Researcher: The target is a MerR family transcriptional regulator from Comamonadaceae: MKPQPLEYTWLDARETVTVSDLSRACGLSAAELDELVEYGALQPLEQHRAERLFSAEYVMPLRSVGRLRLDFDLDLFTVALLFGYLNRIEALERQVQSLQAQLPGYELSTGEGADT

The starting antibody Fv, with its heavy (HC) and light (LC) chains each numbered sequentially, is: VH: EVQLLESGGGLVQPGGSLRLSCAASGFLGLISIASWVRQAPGKGLEWVSSIFLEMGFIYYADSVKGRFTISRDNSKNTLYLQMNSLRAEDTAVYYCARSNFEIISKDFVFGVWGQGTTVTVSS VL: QAVLTQPASLSASPGASASLTCTLRSGFSVSSSDIYWYQQKPGSPPQYLLRYKSDSSKQQGSGVPSRFSGSKDASANAGILLISGLQSEDEADYYCMIHRSLEMVFGGGTKLTVL

Structure prediction before any mutation:
């Protein structure tokens, strides 16, 4: 039996997603996603097409928050807040990794220190 | 202990602009919703706009969309309302109000209000 | 049409009870809504009284006497503020409010007179 790829592995390779793709991946309706855009929690990339496009990097954190919404019966504003903080954490982690890569020996110390 | 003080109200002609300020004294963290609520003479309360101070999420009443802009300066603990294209129906006392957002209770309790600043739009 | 409808005025005697209603428009359900209540005296800003969603999900404002309480009438699609043991200082305007995310909606207010 052939293994099937993960539901959104193909989406991870894409730079953009439609509102339909995002809704399917995260479990929020298109109307709920539109409300997140009104809050300023989501920002569409392009508005001249028949469908709005969003960065594919939204998929994983929004899916995580969508799961938390179901598990804890969160309202949509709380979803927007958590999504905002998850995006900020991810951005800061990328910034730390970039700064660490510019320092001698720090990247080596993230594993076993015996290498240095 | 937390106090809010509005300023910037006054008399302005239709089509004019005003900028309202709301300075907060005392501690009220940034996980908070700040709002402008107005009350025309002899009338009830009407919500104008809200901002979640930490993330900057913003919402406006339909009656003011495109004319009013809410903003804040977290370092000065100050909320603003830029009002453009003012109309006679914008005449009101403008209150600022603050709420601690409570994730568990999911409350939008506005327990801190300023005394208000009066805006009069008249020829 | 207004989202929240409140009677314009209500009168009651000292020591009696007053029941202030806040009726939601069709398309909004009182059973799923947190109903917030504010008191406003002339020349003053509003003051938070209480929130009521259910007996297991409610909150009394700081310093608000227990004679103020919330409830709902599901058949009328209405929130209710009950004030028992009325005192002259309870004479004020009373507003209900609901919110939808960051959108807030106030009722038109009820002027309570204590005769």
């Amino acid at each position: 039996m052939k293994p099937q790829p993960l539901e959104y592995t193909w989406l991870d390779a894409r730079e953009t997603v439609t509102v339909s793709d995002l809704s399917r991946a995260c479990g929020l309706s298109a109307a709920e996603l539109d409300e997140l855009v009104e809050y300023g929690a989501l920002q569409p990339l392009e508005q001249h097409r028949a469908e709005r496009l969003f960065s594919a990097e939204y998929v994983m954190p929004l899916r995580s928050v969508g799961r938390l919404r179901l598990d804890f019966d969160l309202d949509l504003f709380t979803v927007a807040l958590l999504f905002g903080y998850l995006n900020r954490i991810e951005a800061l982690e990328r910034q730390v990794q970039s700064l660490q890569a510019q320092l001698p020996g720090y990247e080596l110390s993230t594993g076993e220190g015996a290498d240095t | 202990e937390v106090q809010l003080l509005e300023s910037g109200g006054g008399l302005v002609q239709p089509g004019g602009s005003l900028r309202l300020s709301c300075a907060a004294s005392g501690f009220l963290g940034l996980i908070s919703i700040a709002s402008w609520v107005r009350q025309a003479p002899g009338k009830g309360l009407e919500w104008v706009s809200s901002i979640f101070l930490e993330m900057g999420f913003i919402y406006y009443a339909d009656s003011v969309k495109g004319r009013f802009t809410i903003s804040r300066d977290n370092s000065k603990n100050t909320l603003y309302l830029q009002m453009n294209s003012l109309r006679a129906e914008d005449t009101a006392v403008y209150y600022c109000a603050r709420s601690n957002f409570e994730i568990i209770s999911k409350d939008f309790v506005f327990g801190v209000w300023g005394q208000g600043t009066t805006v009069t739009v008249s020829s | 049409q207004a989202v929240l409808t409140q009677p314009a005025s209500l009168s009651a005697s000292p020591g009696a009870s007053a029941s202030l209603t806040c009726t939601l428009r069709s398309g909004f359900s009182v059973s799923s809504s947190d109903i917030y209540w504010y008191q406003q005296k002339p020349g003053s800003p509003p003051q938070y009284l209480l929130r009521y969603k259910s007996d297991s999900s409610k909150q009394q404002g700081s310093g608000v006497p227990s004679r103020f309480s919330g409830s709902k009438d599901a058949s009328a699609n209405a929130g209710i503020l009950l004030i028992s043991g009325l005192q002259s200082e309870d004479e004020a305007d009373y507003y209900c409010m609901i919110h939808r995310s960051l959108e807030m909606v106030f009722g038109g207010g009820t002027k309570l007179t204590v005769l």

Modeller: All structures here are computer models, and the effects on binding are predicted from them rather than measured.

Researcher: HC E54 hydrogen-bonds to target Y85 and rests against it, while HC I58 makes a backbone-to-backbone hydrogen bond with target Y39. Does HC E54I + HC I58R disrupt association?

Modeller: Yes, it is predicted to, so the starting design stays. The variant has no reliable placement on the target. Isoleucine cannot keep the side-chain hydrogen bond to target Y85, a plausible cost, though the arginine may also contribute.

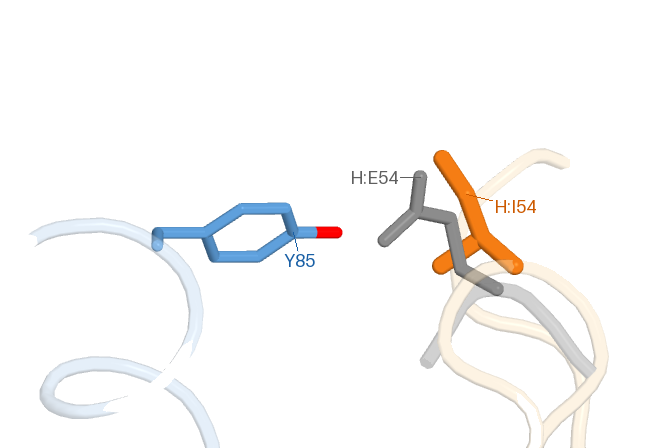
HC E54I overlaid on the earlier design's pose near target Y85, with the old side chain gray, the new one orange and the target blue. In every panel, a dashed line is a polar contact in that particular model; only those that persist from model to model count as bonds in the text.

Researcher: HC I33 has no steady target contact, and LC L102 lies against target Y39 and F77. Would HC I33M + LC L102F make a stronger or weaker binder?

Modeller: Weaker than the starting design, by prediction, with no clear bound arrangement. Phenylalanine may be too bulky beside those target rings, but its effect cannot be separated from the methionine's.

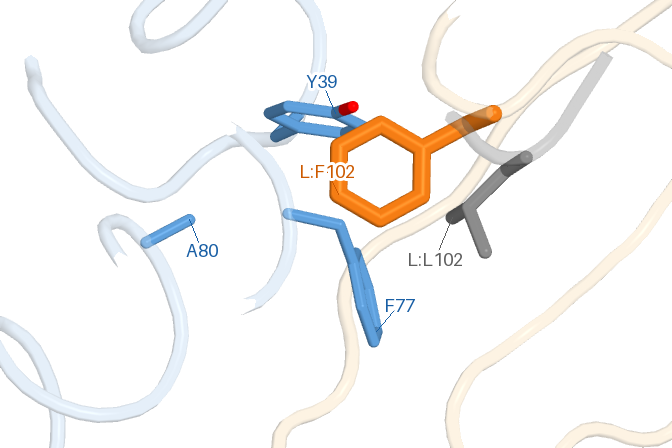
LC L102F laid onto the earlier pose, with target Y39, F77 and A80.

Researcher: HC F57 touches target Y39, G40, A41, A80 and L81, and HC F101 touches target F77. Imagine HC F57L + HC F101I. How would affinity compare?

Modeller: Predicted affinity is lower, and the binding geometry is uncertain. Both changes keep hydrophobicity but remove a ring. Leucine may be too small to span the target's loop and helix as HC F57 does.

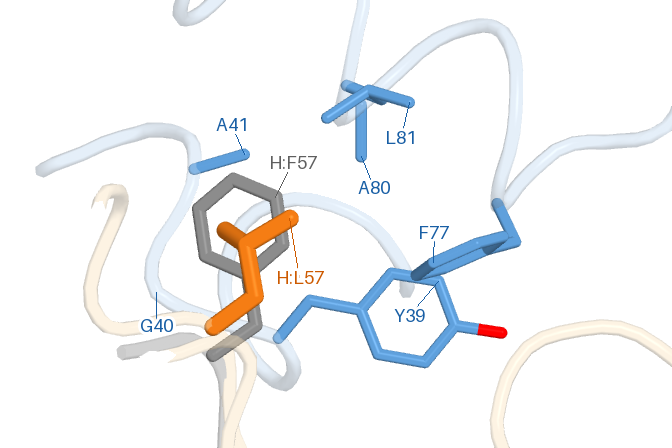
HC F57L with target Y39, G40, A41, F77, A80 and L81.

Researcher: HC F101 and LC L102 both contact target F77, and the leucine also meets target Y39. Summarise the consequence of HC F101V + LC L102I.

Modeller: Reduced binding is expected. Without a dependable structure, I can only infer that these side chains, which branch close to the backbone, fit less well around target F77.

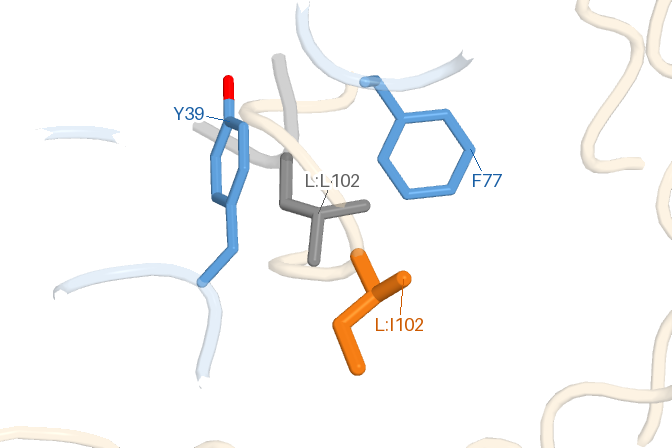
LC L102I with target Y39 and F77.

Researcher: LC S101 sits against target Y39 and hydrogen-bonds to it. Does HC F101T + LC S101R, which also replaces a ring touching target F77, disrupt association?

Modeller: Yes, modelled association suffers, and no convincing pose emerges. Threonine offers less hydrophobic surface, and arginine may crowd a spot that suits a small residue. Either could be responsible.

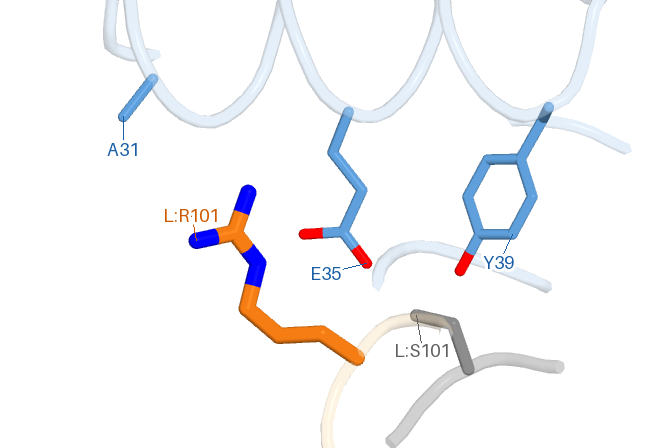
LC S101R superimposed on the earlier pose, with target A31, E35 and Y39.

Researcher: HC E54Q + HC I58Y alters the residues that hydrogen-bond to target Y85 and the backbone of target Y39, respectively. Would you call the result stronger or weaker?

Modeller: Weaker, in the prediction, with its contacts unresolved. Glutamine can still hydrogen-bond, so the missing negative charge may matter. Alternatively, tyrosine could disturb the CDR-H2 backbone where it meets the target.

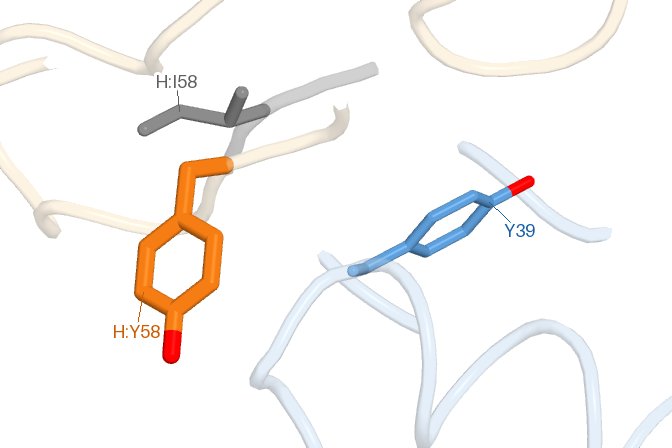
HC I58Y beside target Y39.

Researcher: HC F52 leans on target F77 and L81, while LC D34 makes no consistent contact. How would a version differing only by HC F52I + LC D34N compare?

Modeller: It has lower computed affinity than the starting design and cannot be placed with confidence. Isoleucine may lack the reach to cover that hydrophobic patch, though an indirect effect of the light-chain change is possible.

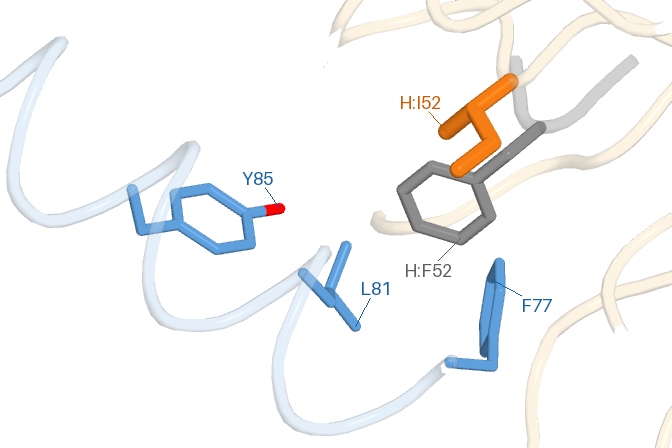
HC F52I with target F77, L81 and Y85.

Researcher: HC I31 only grazes target Y85. What is the consequence of HC I31L + HC F52M, which also replaces the ring on target F77 and L81?

Modeller: Predicted binding is essentially unaltered, so the starting design remains the best design so far. HC M52 keeps contact with target F77 and L81, and HC L31 meets target L81. Flexible methionine may stand in for the ring, or the leucine may offset a loss.

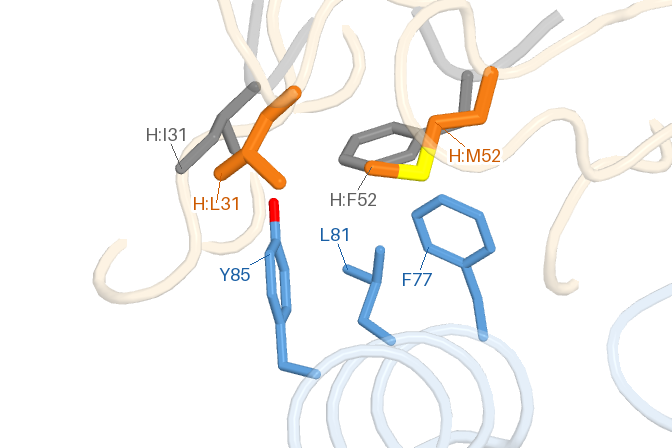
HC I31L + HC F52M with target F77, L81 and Y85.

Researcher: Does HC F52Y + HC E54W disrupt association? The phenylalanine covers target F77 and L81, and the glutamate bonds to target Y85.

Modeller: Yes, disruption is predicted, and the bound geometry is unclear. Tyrosine may push a hydroxyl into a hydrophobic contact, while tryptophan replaces an acid with a large ring. Neither is isolated here.

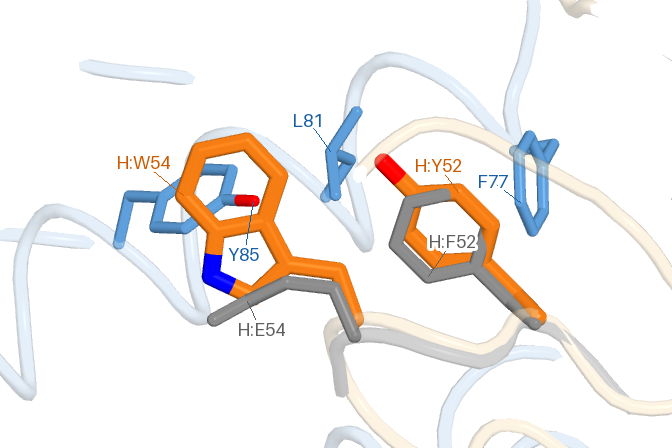
HC F52Y + HC E54W overlaid on the earlier pose, with target F77, L81 and Y85.

Researcher: HC M55 lies over target G84 and Y85, and LC L102 against target Y39 and F77. Would HC M55D + LC L102Q bind more strongly or more weakly?

Modeller: More weakly, as modelled, with no trustworthy pose. Both changes put polar groups where nonpolar side chains sat, and burying those groups without partners is probably costly.

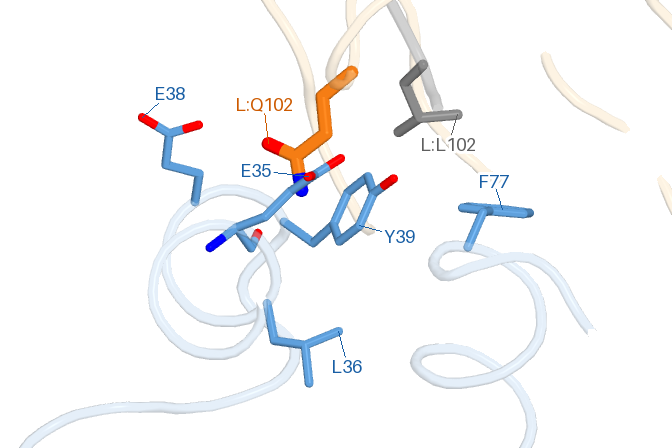
LC L102Q laid onto the earlier pose, with target E35, L36, E38, Y39 and F77.

Researcher: Imagine only HC M55L, replacing that methionine over target G84 and Y85. How would affinity compare?

Modeller: Predicted affinity is higher, making this the best design so far, and HC M55L carries forward. Leucine keeps those contacts and also reaches target L81. As the only change, it earns the credit. Its compact hydrophobic shape probably suits the shallow space that target G84, lacking a side chain, leaves on the helix.

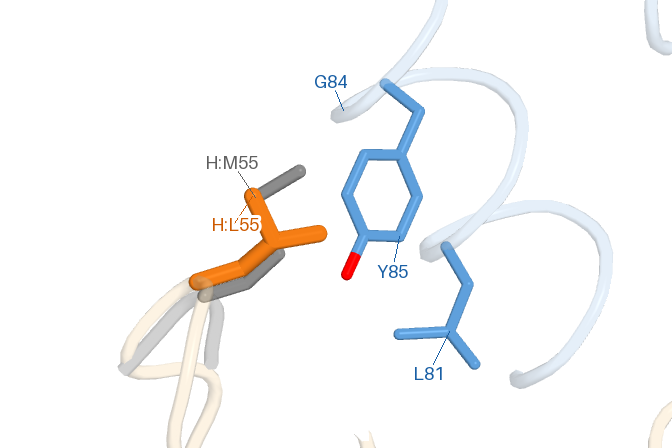
HC M55L with target L81, G84 and Y85.

Researcher: In that design, HC K106 hydrogen-bonds to the backbone of target D73, and LC S101 touches and hydrogen-bonds to target Y39. Summarise the effect of HC K106Q + LC S101G.

Modeller: Greatly enhanced binding is predicted, and both changes join the best design so far. HC Q106 hydrogen-bonds to target T78 and the backbone of target D75. LC G101 gives up serine's bond and just brushes target Y39 and F77. Glutamine's amide, both donor and acceptor, may suit that polar patch, while glycine may let CDR-L3 settle more comfortably. Their separate contributions are unknown.

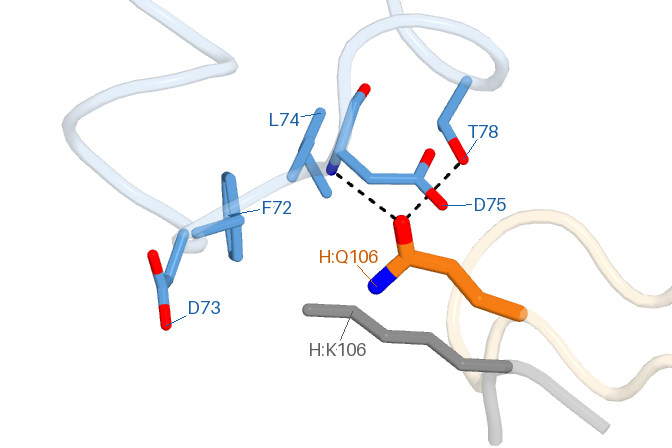
HC K106Q with target F72, D73, L74, D75 and T78.

Researcher: HC E54 now has a salt bridge to target R88 alongside its contacts with target Y85, and LC H99 has no stable contact. Does adding HC E54D + LC H99R disrupt association?

Modeller: No, association is predicted to improve, and both are kept in the best design so far. HC D54 retains glutamate's contacts and adds a backbone hydrogen bond with target R88, while LC R99 only skims target F77. The shorter acid may draw CDR-H2 closer to the helix, though the arginine could contribute. Meanwhile, HC F101 loses contact with target F77 and L81, and HC Q106 loses its bond to target T78, so the contacts explain the gain only partly.

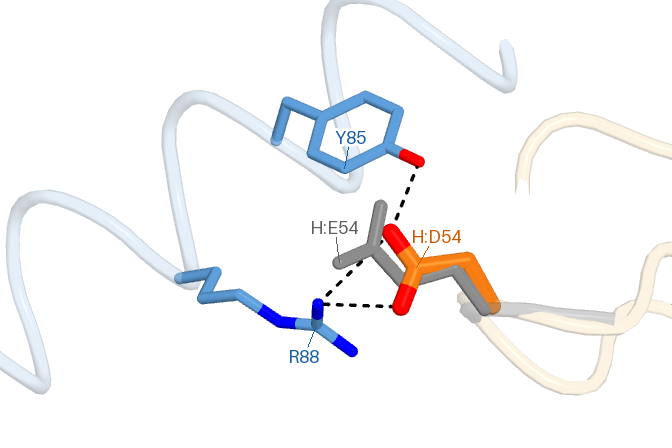
HC E54D with target Y85 and R88.

Researcher: HC L55 nestles against target L81, G84 and Y85, and LC R99 lightly touches target F77. Would HC L55K + LC R99Q be stronger or weaker?

Modeller: Far weaker in the prediction, so neither is kept. No reliable complex emerges. Lysine puts a charge on a largely hydrophobic surface, as aspartate did at HC position 55, which suggests that neither charge suits it. Both came with another change, however.

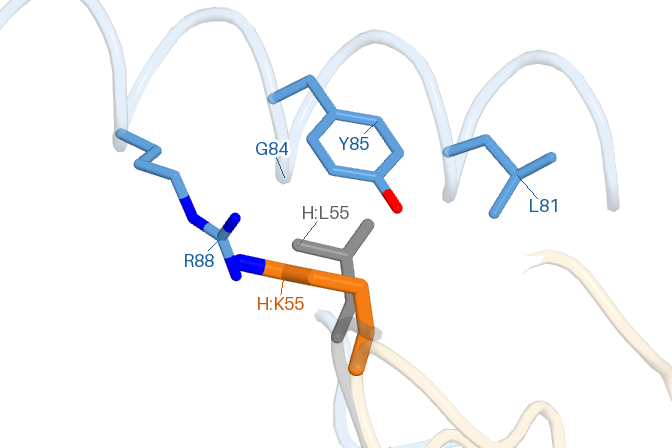
HC L55K with target L81, G84, Y85 and R88.

Researcher: HC F57 now covers target G40, A41, A80 and L81, while HC F101 has no persistent contact. Imagine HC F57W + HC F101Y. How would affinity compare with the best design so far?

Modeller: Computed affinity is much lower, and both are dropped. HC W57 keeps the same neighbours, HC Y101 bonds to target T78 and touches target L81, and HC Q106 gains contacts with target L74, D75 and T78. However, HC F52 leaves target F77, HC L55 leaves target L81, and HC I58 loses its backbone bond to target Y39. The larger side chains may shift CDR-H2, trading central contacts for less useful peripheral ones.

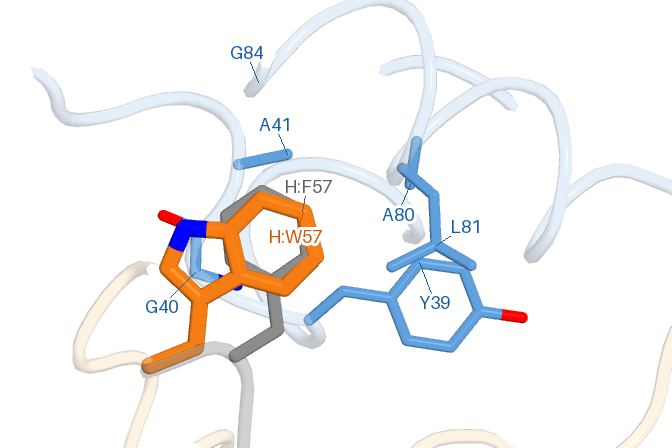
HC F57W with target Y39, G40, A41, A80, L81 and G84.

Researcher: Which design is best overall?

Modeller: The one carrying HC E54D + HC M55L + HC K106Q + LC H99R + LC S101G. It is predicted to bind far better than the start, with moderate confidence in its modelled interface. Its sequence is: VH: EVQLLESGGGLVQPGGSLRLSCAASGFLGLISIASWVRQAPGKGLEWVSSIFLDLGFIYYADSVKGRFTISRDNSKNTLYLQMNSLRAEDTAVYYCARSNFEIISQDFVFGVWGQGTTVTVSS VL: QAVLTQPASLSASPGASASLTCTLRSGFSVSSSDIYWYQQKPGSPPQYLLRYKSDSSKQQGSGVPSRFSGSKDASANAGILLISGLQSEDEADYYCMIRRGLEMVFGGGTKLTVL

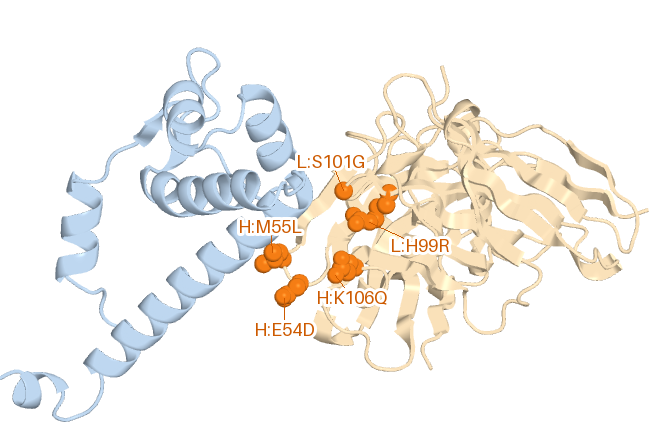
The whole final complex, with the target pale blue, the binder pale orange and the side chains that differ from the start as orange spheres.

Researcher: What does this target want from a binder?

Modeller: The predictions favor hydrophobic cover of the target helix from F77 to Y85 and the neighbouring Y39 to A41, chiefly by CDR-H2. That means leucine at HC 55 and phenylalanine at HC 52 and HC 57, although methionine at HC 52 is tolerated alongside HC I31L. HC I31, HC I33, HC F108 and LC L102 complete the cover.

Around that core, they favor an acid at HC 54, aspartate in the best design, facing target Y85 and R88. The HC I58 backbone pairs with target Y39, HC Y59 rests on target E38 and Y39, and HC K65 forms a salt bridge with target E38. HC Q106, LC R99 and LC G101 accompany predicted gains, but none is a firm contact in the final model.

They disfavor charge at HC 55, loss of the acid at HC 54, arginine at LC 101, and the replacements tried for HC F57, HC I58, HC F101 and LC L102, though each warning rests on paired changes. They also favor preserving the central CDR-H2 contacts over gaining new ones at the edge.